Designing a minibinder against a ChrR-like cupin protein

The target is a ChrR-like cupin domain-containing protein from Alphaproteobacteria.

Target sequence: MPPPPRQWLEPEWEQVAAGIECKLLATDIERHRVSMLVRLAPGASYPAHTHAGAEELHLLDGELWIDERKLSPGDYNYGAPGASDQRVWSETGCTCVLVTSTKDMLR

Starting minibinder: NNDNYSEEEILEIVISMLESLLTVKKKIKEVKKELEKDPDNEELLKILEELEEIAEDIIDAIFDFMEKYVKNPELEEELLRIILRYKRKMNQ

The two are predicted to dock like this:
């Protein structure tokens, strides 16, 4: 039986930009994948960026704008590799799940 | 050359690459600010393109290095937390 001491422990929220925090969930460097929770405070925004790999986003709570597209809870957004978002922001705040390339952690 | 790095050496190497990336990212911000004043400046546009290519090469090098040498899940988690702290620095 594999040892239980490696049970998943609730990670901490880490600030990654003004008003934006992430919580690392699953990581797999070999497969270039990472999943995380992302939380935006009211009025927070993230500027233009280009995806290294595919990005899958599920909005859990609040509202999120990706460029001119508004997402509500339950909505899904797909960012293809090489695609650019000009602005990602929330007026009232939000929480989402993001599954993306590990290399996008530094973009 | 050496196929075995200690965990301390791995940390030092990754942090060194992250510091280089931070420097490049700050330069990119400076060039983008100058381009707002002079959007058709061909020399600045070329410099920006070169800097962004350098940044992407560094990011690739960081993750290629980690994929090759980081086998310990605890070290992996520590390095990813360090990466998030550098993401914050780059966004300041």
């Amino acid at each position: 039986m594999p040892p239980p001491p490696r049970q998943w422990l609730e990670p901490e929220w880490e600030q990654v930009a003004a008003g934006i925090e992430c919580k690392l969930l699953a990581t797999d460097i070999e497969r270039h994948r990472v999943s995380m929770l992302v939380r935006l405070a009211p009025g927070a925004s993230y500027p233009a960026h280009t995806h290294a790999g595919a990005e899958e986003l599920h909005l859990l709570d609040g509202e999120l704008w990706i460029d001119e597209r508004k997402l509500s809870p339950g909505d899904y957004n797909y960012g293809a590799p090489g695609a650019s978002d000009q602005r990602v922001w929330s007026e009232t705040g939000c929480t989402c799940v993001l599954v993306t390339s590990t290399k996008d952690m530094l973009r | 050359n050496n196929d075995n790095y200690s965990e301390e050496e791995i940390l030092e190497i990754v942090i060194s690459m992250l510091e280089s990336l931070l420097t490049v990212k700050k330069k990119i911000k400076e060039v983008k600010k100058e381009l707002e004043k002079d959007p058709d400046n061909e020399e600045l546009l070329k410099i920006l393109e070169e800097l962004e290519e350098i940044a992407e090469d560094i990011i690739d090098a960081i993750f290629d290095f980690m994929e090759k040498y980081v086998k310990n899940p605890e070290l992996e988690e520590e390095l990813l937390r360090i990466i998030l702290r550098y993401k914050r620095k780059m966004n300041q």

All structures here are computed, and every verdict on binding comes from assessing those predicted interfaces, not from measurement.

Consider F63Y, in the binder's second helix. It is predicted to hurt binding. F63 rests against the target's T102, K103 and L106, and tyrosine keeps all three while adding a hydrogen bond to the T102 backbone. However, the binder's I59 loses the target's K103, and its E76 loses a hydrogen bond to the target's T27. Accommodating the hydroxyl may shift the binder enough to outweigh the new bond. The starting design remains the incumbent, the best design so far.

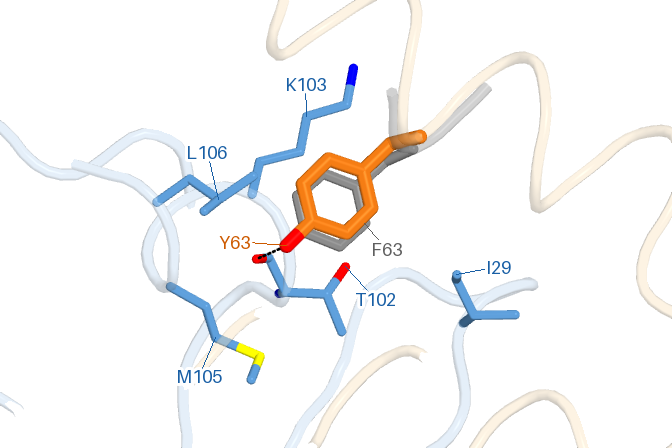
F63Y beside target residues T102, K103 and L106, with the old side chain in gray, the new one in orange and the target's residues in blue. Here and below, any dashes link polar atoms that lie close in one sampled model; the text counts only contacts that most of the models share.

Modelling L84Y, in the third helix, suggests much poorer binding. Leucine sits among the target's E14, V16, L24 and M105. The tyrosine variant cannot be placed reliably on the target, so its contacts are unknown. The ring is plausibly too large for this site, and L84 stays.

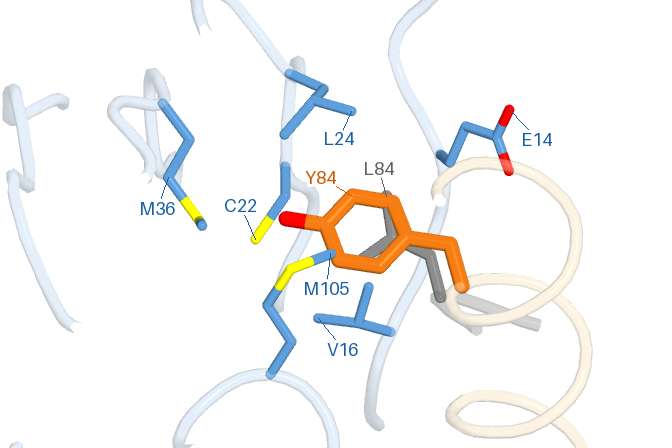
L84Y with target residues E14, V16, L24 and M105.

The model suggests that L80Q, a turn earlier in that helix, leaves affinity lower than before. Leucine touches the target's T27 and M105. Glutamine keeps T27 but trades M105 for L24, and the binder's K87 loses some contact with the target's Y46. A polar amide is probably a poor fit for this largely nonpolar patch, and the replacement is dropped.

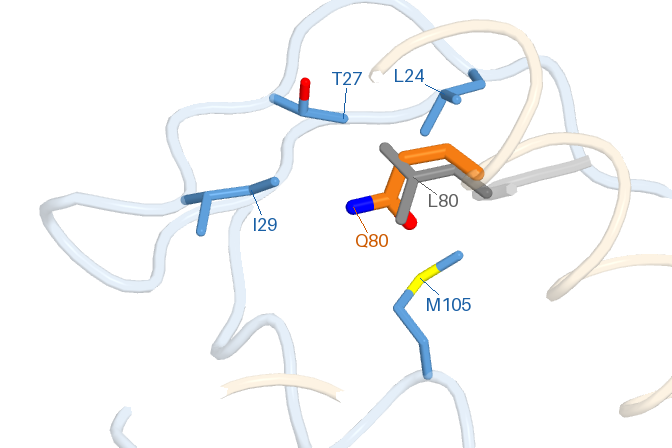
L80Q with target residues L24, T27 and M105.

Predicted binding strength for the E56S variant seems level with the incumbent's. In the second helix, a salt bridge to the target's R107 becomes a hydrogen bond. Elsewhere, the binder's I59, L84 and K87 gain contact with the target's R107, C22 and M105, respectively. Either the charge pair contributes little or these gains offset its loss. E56 is retained.

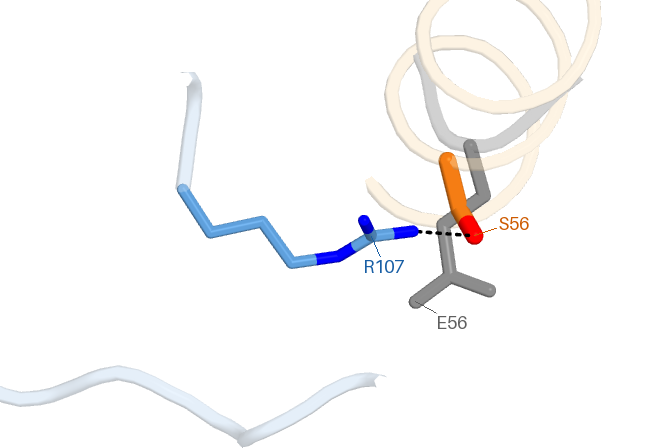
E56S with target residue R107.

Next comes E74D, near the start of the third helix. It makes no real difference to predicted binding. Glutamate has no consistent partner on the target, whereas the shorter aspartate forms a salt bridge with the target's R6. Charge pairs at the edge of an interface often yield little because water competes for both partners, which may apply here. The incumbent stands.

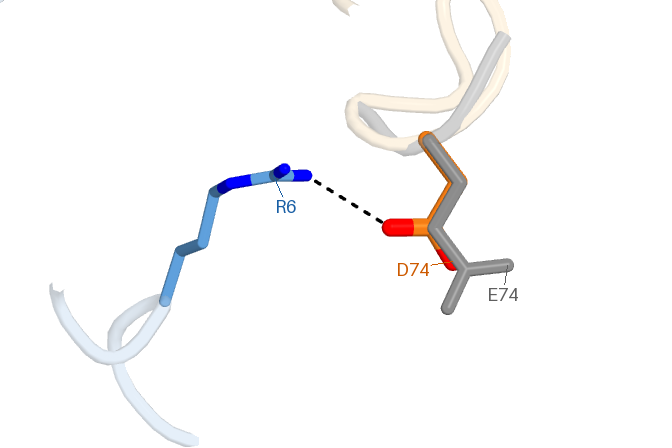
E74D with target residue R6.

Modelling E74I suggests essentially unchanged binding. Like glutamate, isoleucine makes no lasting contact with the target. With acidic and hydrophobic side chains faring alike, position 74 appears to lie outside the working interface, and E74 stays.

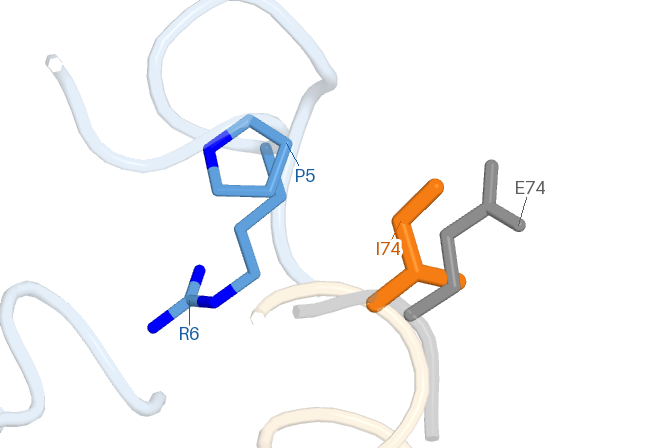
E74I with target residues P5 and R6.

The model suggests that E67V, late in the second helix, leaves affinity far higher than before. Glutamate lies against the target's E30, an acid beside an acid. Valine keeps that contact and also reaches the target's I29. The binder's I59 gains the target's R107, while its K87 gives up a hydrogen bond to the M105 backbone. The benefit probably comes from removing charge repulsion and adding nonpolar contact together. This variant becomes the incumbent.

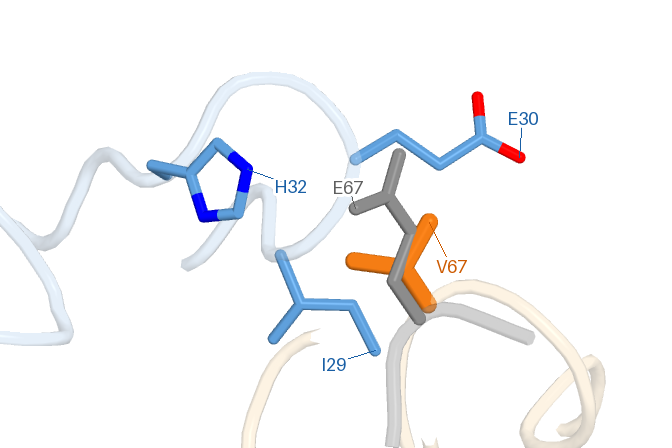
E67V with target residues I29 and E30.

Predicted binding strength for the E76A variant seems about equal to the new incumbent's. This third-helix glutamate hydrogen-bonds to the target's T27 and touches I29, and alanine keeps only the I29 contact. The hydrogen bond thus appears dispensable, but removing it brings no gain, so E76 remains.

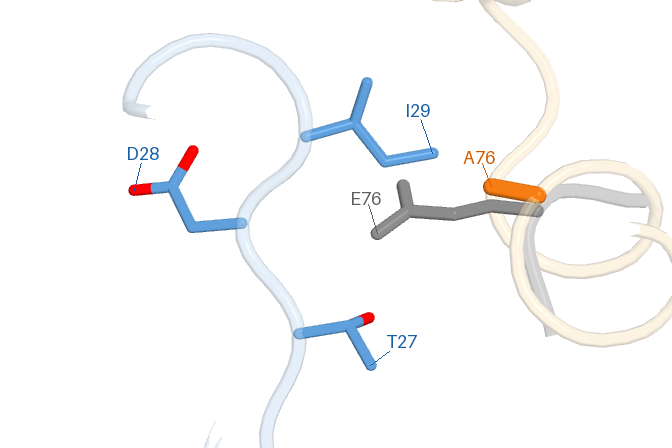
E76A with target residues T27 and I29.

Now take L80F. It is predicted to help binding. In the incumbent, leucine touches the target's T27, I29 and M105, and phenylalanine extends this to L24 and T102. The surroundings adjust: the binder's K25, E76 and K87 gain hydrogen bonds to the target's backbone, although K87 loses another, and V67 and L84 lose the target's E30 and L24, respectively. The broad nonpolar ring seems to fill the space between the target's strand and helix residues more completely. F80 is carried forward alongside V67.

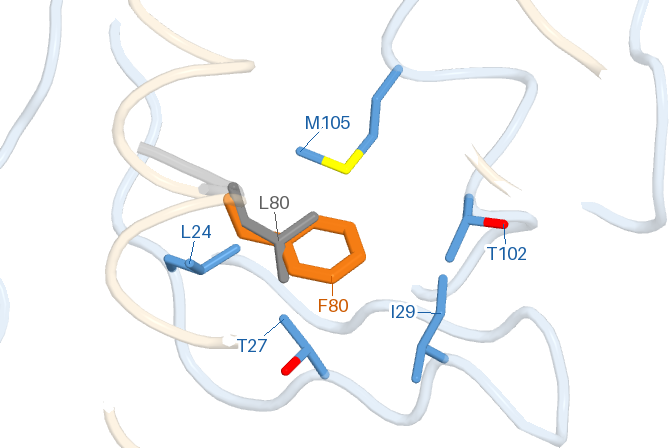
L80F with target residues L24, T27, I29, T102 and M105.

Modelling K87M, further along the third helix, suggests better binding. Lysine touches the target's V16 and hydrogen-bonds to Y46 and the M105 backbone. Methionine gives up both bonds and nestles against V16 and M105. Burying a charged amine is costly, and these bonds may not have repaid that cost, whereas methionine offers similar reach without the charge. M87 joins the incumbent.

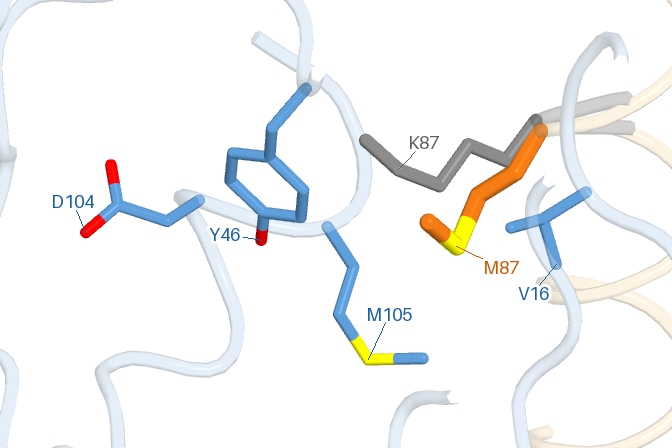
K87M with target residues V16, Y46 and M105.

The model suggests that F80Y leaves affinity far lower than before. Tyrosine keeps the target's L24, T27, T102 and M105 but loses I29, as does the binder's V70, in the loop before the third helix. The added hydroxyl finds no hydrogen-bond partner on the target and may push the ring out of position. As with glutamine, polarity seems unwelcome here, and F80 is kept.

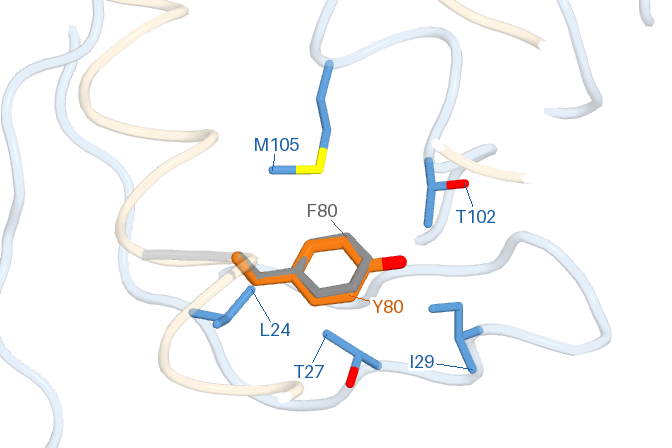
F80Y with target residues L24, T27, I29, T102 and M105.

Predicted binding strength for the E76F variant seems far below the incumbent's. Phenylalanine touches the target's I29 but loses all of glutamate's contact with T27. The binder's M66 and V70 both part from I29, while F63 comes to touch it. Since alanine also lacked the T27 hydrogen bond without penalty, the likelier cause is a bulky ring disturbing the cluster around I29. The replacement is rejected.

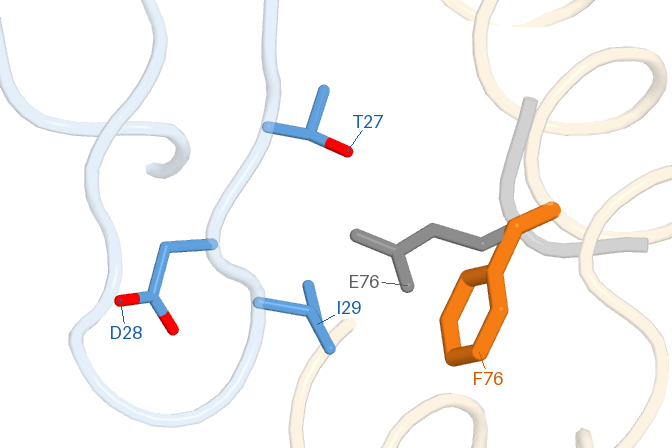
E76F with target residues T27 and I29.

Consider L84V next. It leaves predicted binding about the same. Leucine now touches the target's E14, V16 and M105, while valine keeps E14 and exchanges the other two for C22. Taken with the tyrosine result, this suggests a site that tolerates a smaller aliphatic side chain but not a large polar ring. The incumbent keeps L84.

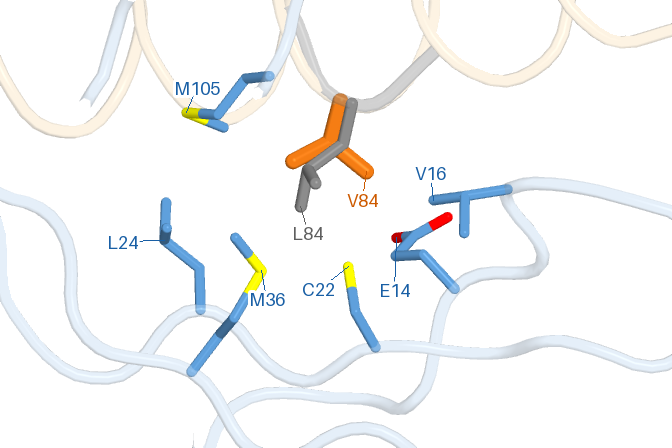
L84V with target residues E14, V16, C22 and M105.

Modelling F80P suggests poorer binding. Of the target residues that phenylalanine reaches, proline retains only T27, and the binder's E76 loses its hydrogen bond to that residue. Proline probably leaves the site underfilled and may also strain the helix. The contacts do not explain why it fares less badly than tyrosine. F80 stays.

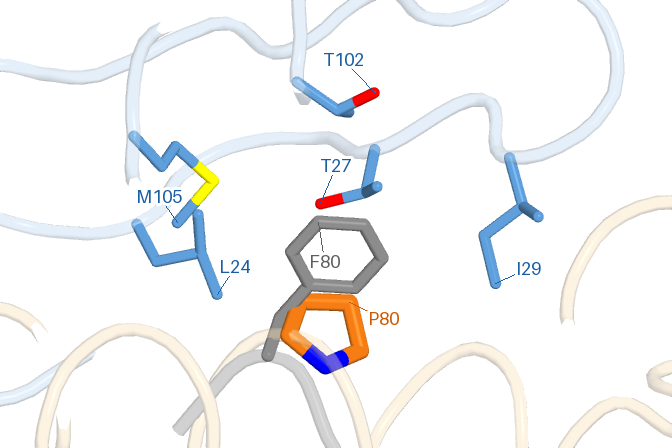
F80P with target residues L24, T27, I29, T102 and M105.

The model suggests that L18K, in the first helix, leaves affinity far lower than before. Leucine rests against the target's L106, whereas lysine holds no regular contact with the target. The binder's M90 also loses L106, and K25 loses its hydrogen bond to that residue's backbone. The binder's I62 and Y86 meet L106 instead, with Y86 bonding to its backbone. The charge appears to upset the hydrophobic pocket that holds L106, and L18 is retained.

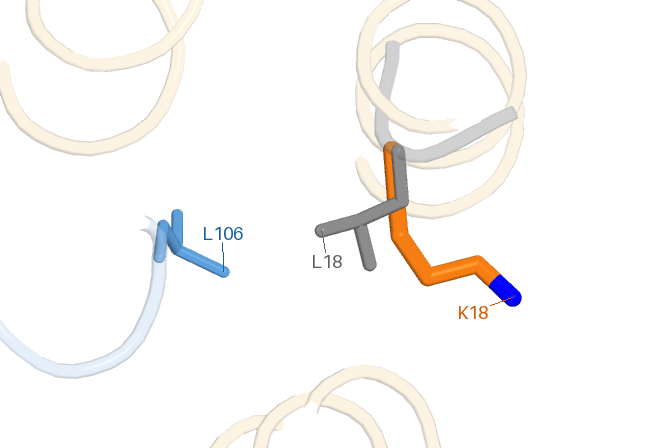
L18K with target residue L106.

Predicted binding strength for E76A, now made in the presence of F80 and M87, seems level with the incumbent's. Alanine loses glutamate's contact with the target's T27, including the hydrogen bond, and only grazes I29. Once again the glutamate side chain appears to contribute little, and the incumbent is unchanged.

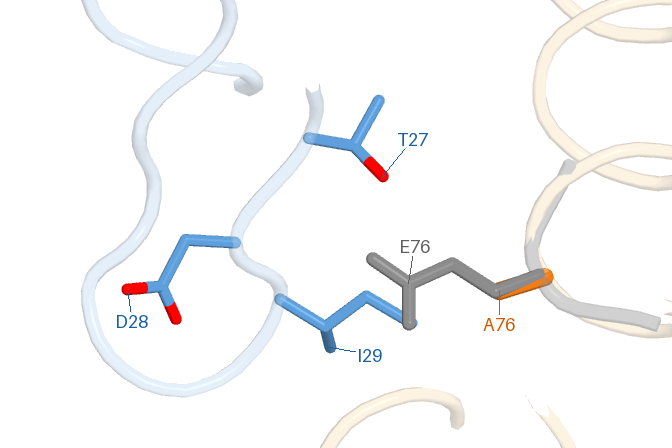
E76A with target residues T27 and I29.

The best design overall carries E67V, L80F and K87M. It is predicted to bind far better than the starting design, and its interface is modelled with confidence.

Final sequence: NNDNYSEEEILEIVISMLESLLTVKKKIKEVKKELEKDPDNEELLKILEELEEIAEDIIDAIFDFMVKYVKNPELEEELFRIILRYMRKMNQ

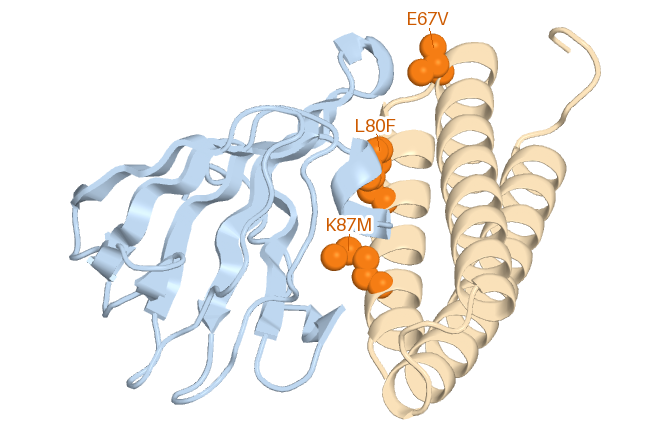
The final complex, with the target in pale blue, the binder in pale orange and the side chains that differ from the start as orange spheres.

For this target, the predictions favor a well-fitted nonpolar surface around its I29, M105 and L106. On the binder, they favor leucine at 18 and phenylalanine at 63 against L106, valine at 67 beside I29, and phenylalanine at 80 spanning L24, T27, I29, T102 and M105. Position 84 suits leucine or valine, and position 87 suits methionine against V16 and M105. The binder's L21, I59, I83 and M90 also surround L106, and its D60 pairs with the target's K103, though these positions were not varied.

The polar contacts that were varied seem to matter less: position 56 accepts serine, 76 accepts alanine, and 74 is indifferent to the replacements tried. The predictions argue against an acid at 67 beside the target's E30, lysine at 18 or 87, tyrosine at 63, 80 or 84, glutamine or proline at 80, and a bulky ring at 76.